# A nanobody against the Lawsonella thioesterase

This site on the Lawsonella thioesterase posed a problem of mixed chemistry. A glycine-containing loop lay beside a hydrophobic patch of helix, with arginines on one flank and acidic side chains on the other. A binder had to cover the nonpolar surface while accommodating the backbone and charged groups around it.

Target sequence: MSPRAGNYSCELEIRWSDFDQLGEVTDTTYVELAREARLRFVKDTWIRRGFTAPPMVVRHLEVDYLKPLLFGMEKVKVELTVQAVTASSYTLRHELRDERGDVVAVVDSVLVAFDVDSRRQVELEPALQLMLTEYQAAADGEQ

Starting nanobody (VHH): EVQLVESGGGVVQPGGSLRLSCVASRITFGILQMAWYRQTPGNQRDWLATITILGTAYYADSVKGRFTVSRDNAKNTVYLQMNSLRPEDTALYYCRDDVRRYWGQGTLVTVSS

Folding the sequences together gives this model.
């Protein structure tokens, strides 16, 4: 069975406390929404397949703030794509979209597996690396 | 401390089959995510197959279609069925507990031409 590229998406609610006094979602809230989407991604992909969710830490974070989320908006759609998989890390792109479908922010995170006992970064298991490649963007239009 | 013991290795002709077993002991909560690797002298261990706690299996391209991993949770055992064996499959075969990060001692498979 050939691997294929796929996208993952989920819909998150925006809480009233996420807005500032100007009626805009605060900059840190975009990162929190991305983190929540990633946790759902882990649940729906890794855990559903029976992988043990390893301790992961964010090594690197980049955010592009493109449009405000304004008071009155209740939901954000987050589309997740695996950008890269290495033996020790993966990069996850979170595209946050408002109810009109416009991208309001892009959050890229580099995640690494961490062993609590040795306090060192460890390699990703090969089966997990293979599973993550199923969520990379399609390069050739595979169906 | 987890203890993993592989068995079932031996000498077989090309095209033959073998079934390896890996019995886990000294564990709590049974076997979790388990994997098979192999190693030739002077090389790193090569990943072959992984089976999750729900029974989902993943295979390296080099063995896909020839090898099948399975599990018997009541016996704390993981199996590797190896079919259509080739001389390049000659190696020391290890099971691994991916969650607890323990290795077995290995069982030797020799495919003689």

Every structure and outcome here was computed, and none was confirmed by experiment. Numbering runs sequentially along each chain rather than by an antibody scheme. A script chose the mutations, all in the binder, and each mutant was compared with the reference, the best design up to that point.

## CDR2 against the loop and helix

In the starting model, the binder's CDR2 ran along target R49, G50 and F51, and framework W47 rested on target P126 and A127.

The first mutant combined T50I and Y58M, and its predicted affinity was severely compromised. Binder T50 had sat against target A127, while Y58 had covered target F51, A127, L130 and M131. The mutant could not be placed with confidence, so its contacts are unknown. A bulkier residue at 50 or the loss of the flat ring at 58 could each have disturbed the fit.

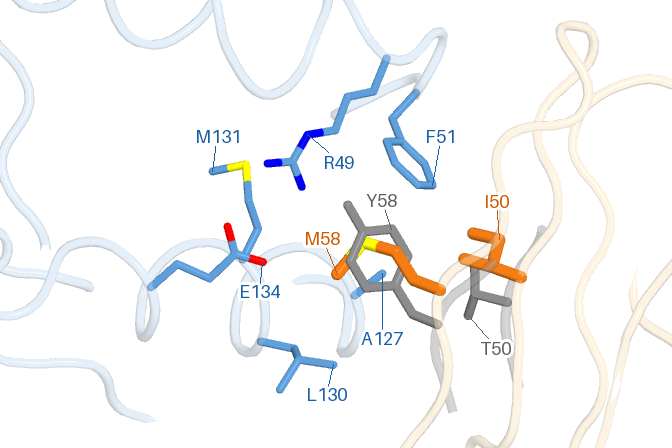
T50I and Y58M near target F51, A127, L130 and M131, with old side chains in gray, new ones in orange and target residues in blue. Throughout, dashed lines are the polar contacts of just the one model drawn; the discussion ignores those that don't recur across predictions.

The mutant with I53V and L54D was predicted to bind far less tightly than the reference. Valine at 53 still met target G50, as isoleucine had. Aspartate at 54 kept leucine's contact with target R49 but lost the one with G50, and formed no salt bridge despite the nearby arginines. Shortening both side chains may have left the loop poorly covered.

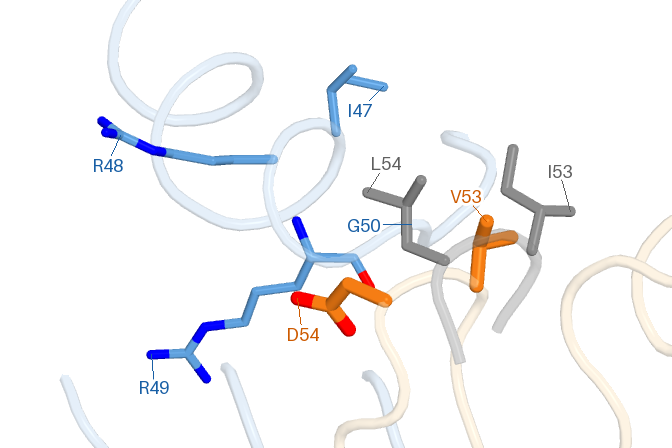
I53V and L54D beside target R48, R49 and G50.

Once T50I and V99N were introduced, the modelled interaction weakened sharply. Binder T50 had touched target A127, and V99 in CDR3 had leaned on target T52, but no reliable arrangement emerged for the mutant. A second failure involving T50I suggested limited room there, although making position 99 polar could also have been costly.

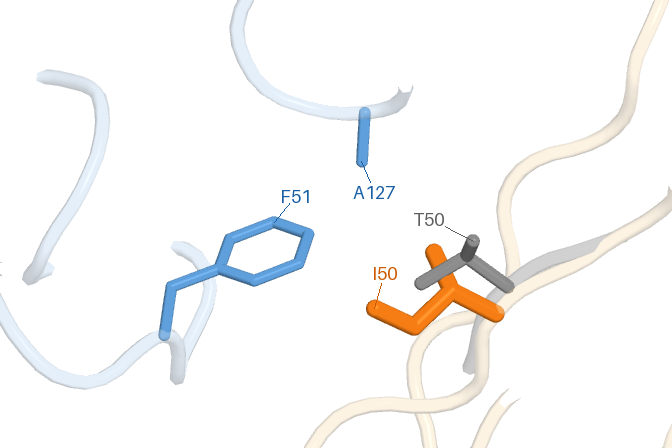
T50I beside target F51 and A127.

After L54S and Y58N, the predicted interface was plausibly much less stable. Two large side chains, one against target R49 and G50 and the other across the hydrophobic patch, had become small and polar. The binder's position was left uncertain, and lost nonpolar coverage is a reasonable guess at the cause.

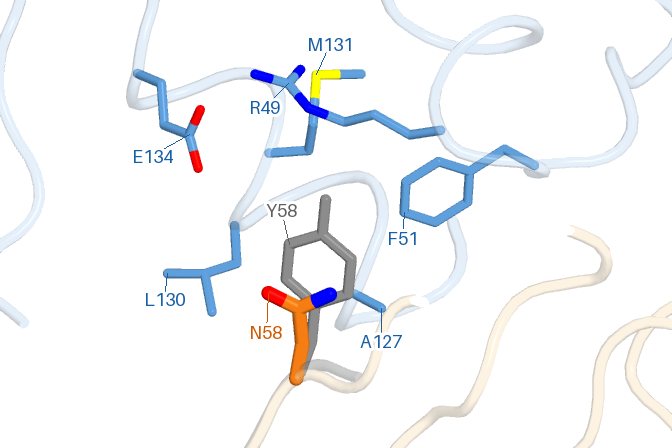
Y58N near target F51, A127, L130 and M131, with the mutant laid onto the earlier design's pose.

## The acidic flank

With Q33L and R101F, predicted affinity fell steeply. Binder Q33 in CDR1 had only grazed target G50, F51, T52 and E125, while R101 in CDR3 had lain against target V122. The model found no convincing placement for the mutant. Both mutations put hydrophobic groups near an acidic part of the target, which probably suited them poorly.

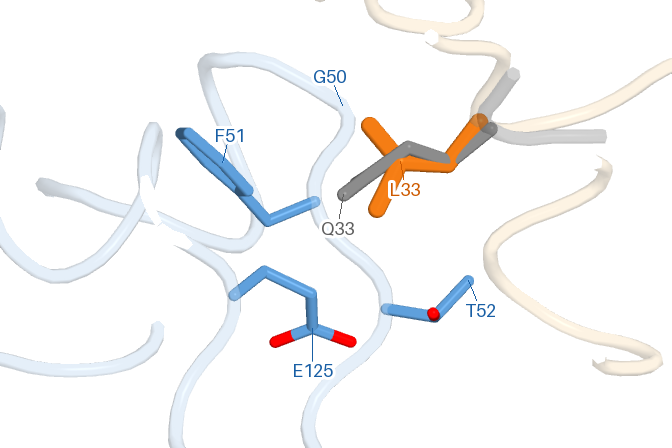
Q33L among target G50, F51, T52 and E125.

The complex carrying Q33N and Y59F was expected to bind less tightly than the reference. Asparagine at 33 exchanged glutamine's light contacts for a hydrogen bond to target E125, and binder R101 gained one to the backbone of target E123. Position 59 brushed target L130 with either ring. These contacts did not explain the loss, a reminder that new hydrogen bonds need not improve an interface.

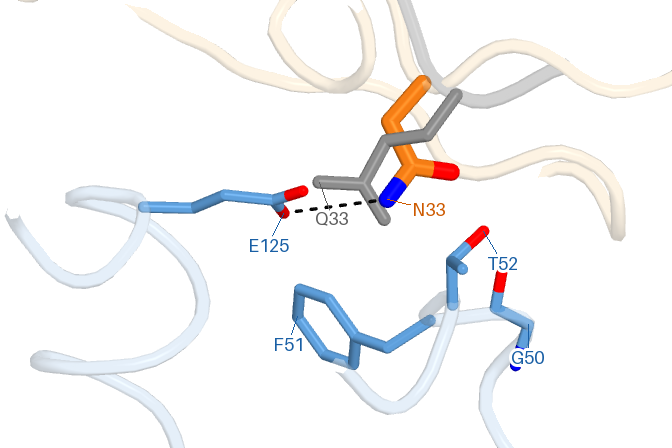
Q33N with target G50, F51, T52 and E125.

When T50S and D98N went in, the predicted interaction persisted essentially unaltered. Binder D98 had placed a negative charge close to target E125, and asparagine replaced that repulsion with a hydrogen bond. Serine at 50 and the unchanged Q33 also bonded to E125, but position 50 lost its packing against target A127. The gains and the loss may have cancelled, particularly since exposed hydrogen bonds compete with water.

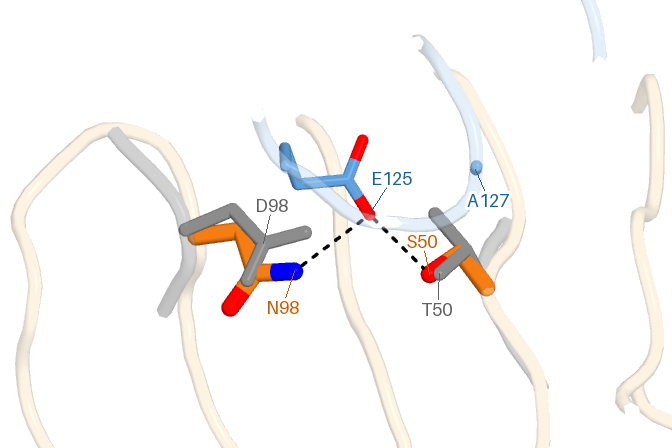
T50S and D98N near target E125 and A127.

## The loop around target G50

T52M with Y58F gave an interface that was plausibly far less stable in the prediction. Binder T52 had hydrogen-bonded to the backbone of target R49 while nestling against G50 and F51. Methionine is longer and has no hydroxyl to make that bond, whereas phenylalanine preserved the ring at 58. Chemistry therefore pointed to T52M, though no trustworthy model of the complex was available to check it.

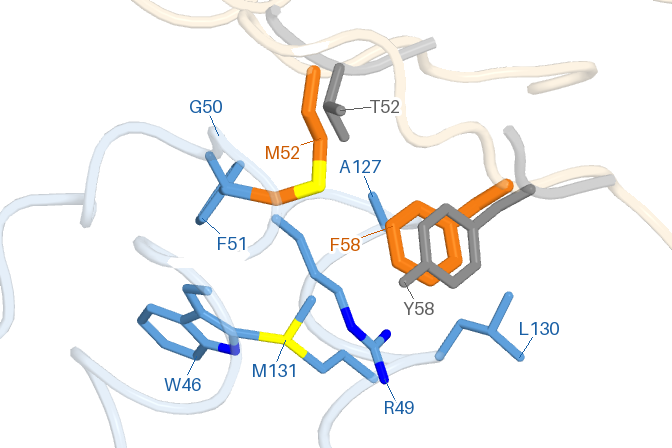
T52M and Y58F near target R49, G50, F51, A127, L130 and M131.

For I53L with R96T, the computed affinity was badly compromised. Binder I53 had rested on target G50, while R96 in CDR3 had made no lasting contact with the target. The mutant's placement was unresolved. Altered branching at 53 might have spoiled the fit, or R96 might have supported the binder's own loop structure.

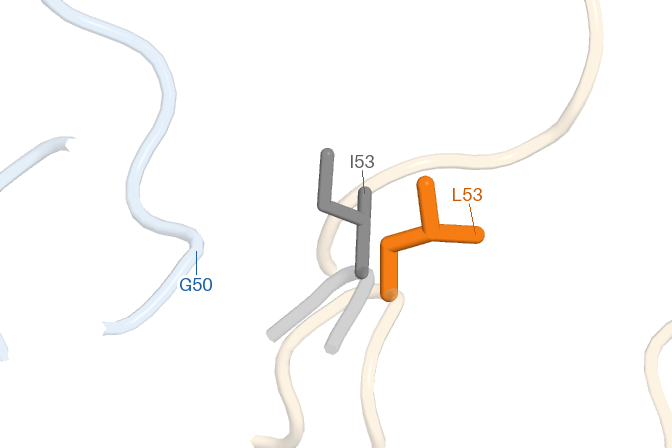
I53L beside target G50, with the mutant laid onto the earlier design's pose.

The mutant pairing Q33H with R101F was predicted to bind much less tightly than the reference. Histidine put a rigid ring where glutamine had skimmed the target's loop and E125, and phenylalanine again replaced the arginine next to target V122. No dependable binding geometry resulted. R101F had now failed alongside two different residues at 33, which cast suspicion on it without clearing either partner.

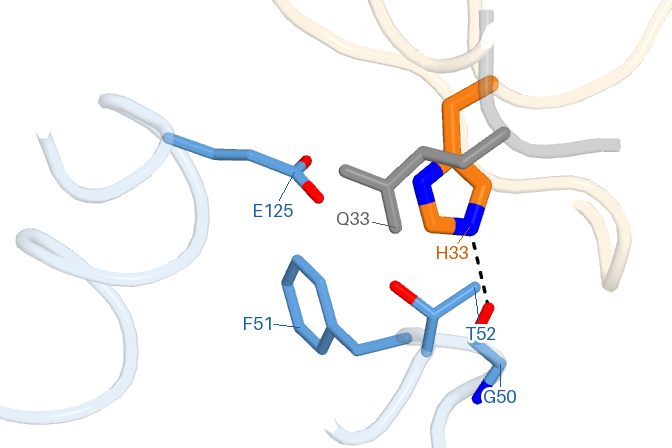
Q33H among target G50, F51, T52 and E125.

Once L54K and T56V were introduced, the modelled interaction strengthened, and this mutant became the reference. Lysine at 54 kept leucine's packing against target R49 and G50 and added a hydrogen bond to the backbone of target R48. Its long aliphatic stem and terminal amine can serve both purposes, apparently even beside arginines. Valine at 56 gave up threonine's hydrogen bond to the R49 backbone and packed against that residue instead.

Nearby, binder T52 gained contact with target R49, and binder I53 formed a backbone-to-backbone hydrogen bond with target G50. CDR2 seemed to have settled more closely onto the loop, although neither mutation could be credited alone.

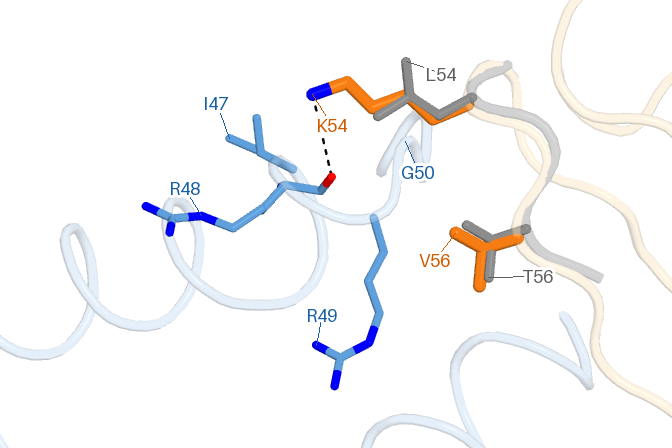
L54K and T56V beside target R48, R49 and G50.

With T52S and Y58F added, the predicted interface was plausibly more stable, and both were carried forward into a new reference. Serine at 52 kept the hydrogen bond to the target R49 backbone and the contacts with G50 and F51, while shedding threonine's packing on R49. Phenylalanine lost a hydrogen bond that Y58 had made to R49 in the preceding reference, but still covered target F51, A127, L130 and M131.

Binder T50 and V56 now both reached target F51, and R101 gained a salt bridge to target D115. Trimming a methyl and a hydroxyl may have allowed a closer fit. The result also made T52M the likelier cause of the earlier failure with Y58F, though the background had changed.

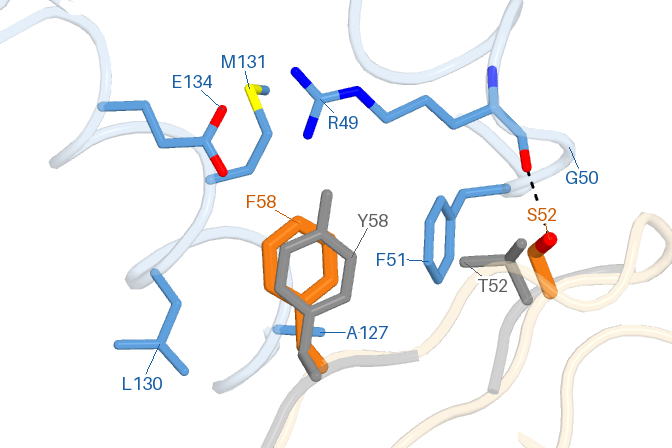
T52S and Y58F with target R49, G50, F51, A127, L130 and M131.

## Charges around target E125

Predicted affinity for G30I with Q33E was greatly reduced. In the current reference, binder Q33 packed against target F51 and hydrogen-bonded to E125 and the backbone of target T52. Glutamate would remove the amide donor and bring a negative charge up to E125. Binder G30 had no persistent contact, but replacing a glycine can distort a loop. The mutant had no well-defined position from which to separate these effects.

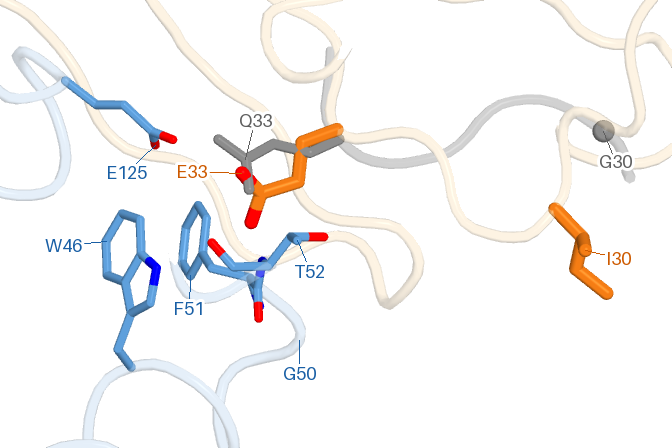
G30I and Q33E near target F51, T52 and E125, with the mutant laid onto the earlier design's pose.

The complex with Q33E and R101G was expected to bind far less tightly than the reference. Besides putting an acid next to target E125, this pair removed the arginine that now formed salt bridges with target D115 and D117. The prediction did not settle on a binding mode. Both changes made the binder more negative opposite an acidic surface, a plausible reason for the loss.

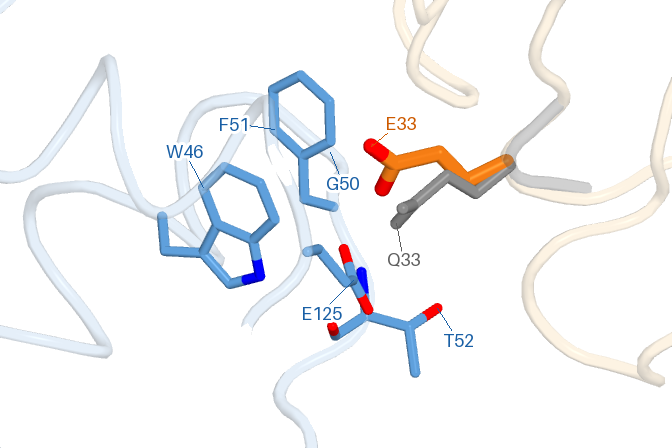
Q33E near target F51, T52 and E125, with the mutant laid onto the earlier design's pose.

After L32K and D98T were introduced, the computed interaction stayed about the same, so neither was kept. Position 32 made no sustained contact with the target as leucine or lysine. Threonine at 98 removed the like charge near target E125 but hardly touched that residue. As with the D98N mutant, relieving the repulsion brought no evident net gain.

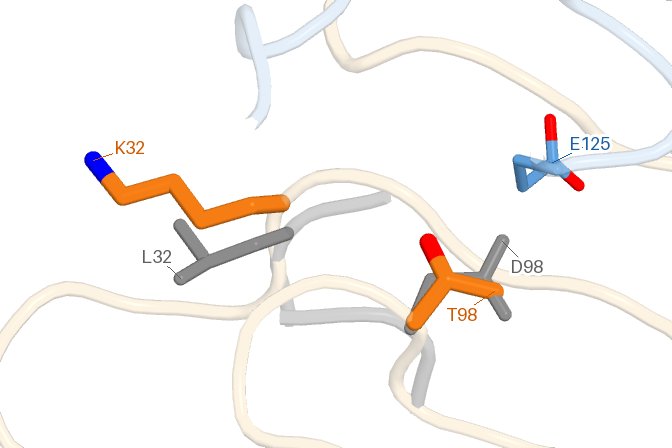
L32K and D98T, with target E125 drawn.

## The hydrophobic patch and its rim

F58V with Y59R left the predicted interface plausibly less stable. Valine reached the same target residues as phenylalanine, F51, A127, L130 and M131, and arginine at 59 grazed L130 much as tyrosine had. The contact partners alone therefore gave no explanation. Valine presumably buried less of the patch than a ring, but both mutants that replaced Y59 fared worse, so that change may have contributed.

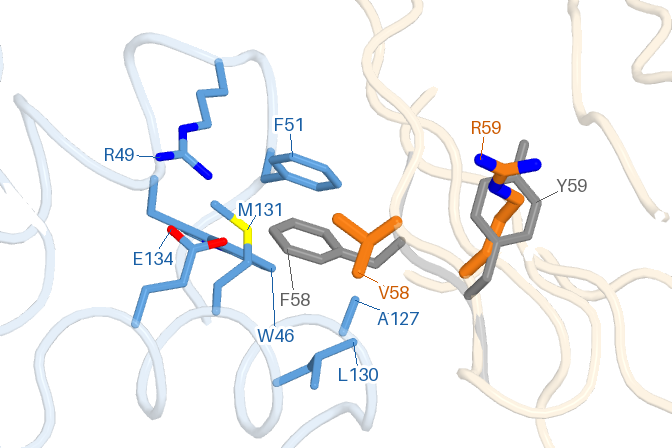
F58V and Y59R near target F51, A127, L130 and M131.

For I31L with D98T, predicted affinity was essentially unaltered, and the reference stood. Neither residue at 31 engaged the target consistently, and threonine at 98 again replaced the repulsion with only a glancing contact to target E125. The charge at 98 appeared to matter little, perhaps because solvent screened it.

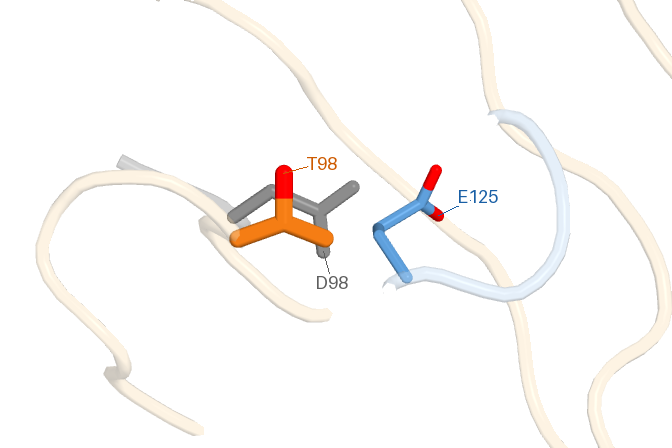
D98T beside target E125.

The mutant with T50N and S52T was predicted to bind much less tightly than the reference. Asparagine at 50 kept the contact with target A127 but lost F51. Threonine at 52 retained serine's hydrogen bond and loop contacts and packed on target R49 again. Elsewhere, binder I53 lost its backbone bond to target G50, and V56 came away from F51. Since threonine at 52 had coexisted with that backbone bond before, T50N was the stronger suspect, though it was never tested alone.

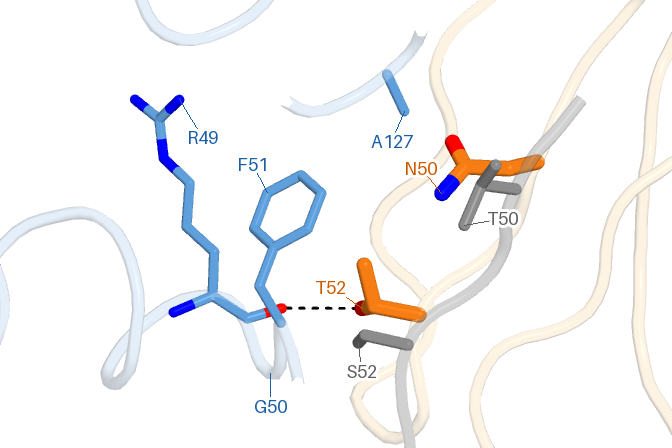
T50N and S52T near target R49, G50, F51 and A127.

## What the site asks of a binder

The best design carried T52S, L54K, T56V and Y58F, all in CDR2. Its predicted binding was far better than that of the starting nanobody, and its interface was modelled with confidence.

Final sequence: EVQLVESGGGVVQPGGSLRLSCVASRITFGILQMAWYRQTPGNQRDWLATISIKGVAFYADSVKGRFTVSRDNAKNTVYLQMNSLRPEDTALYYCRDDVRRYWGQGTLVTVSS

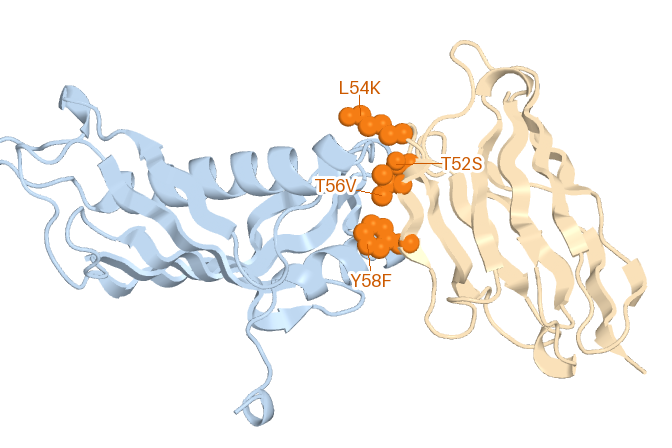
The whole final complex, with the target in pale blue, the binder in pale orange and the side chains that differ from the start as orange spheres.

The predictions favored a CDR2 fitted closely to the backbone of the target's R48 to G50 segment. In the binder, that meant a small hydroxyl residue at 52, isoleucine at 53, a long side chain ending in a hydrogen-bond donor at 54, and a compact hydrophobe at 56. They favored an aromatic ring at 58 over target F51, A127, L130 and M131, with a small residue at binder position 50 and the unvaried W47 alongside. On the acidic flank, they favored keeping binder Q33 toward target E125 and binder R101 toward target D115 and D117, while the charge at 98 made little apparent difference.

Because mutations always came in pairs, the warnings are inferences. The predictions argued against larger side chains at binder positions 50 and 52, short polar ones at 54, and loss of the ring at 58. They also discouraged replacing Q33, especially with an acid, and removing the positive charge at 101.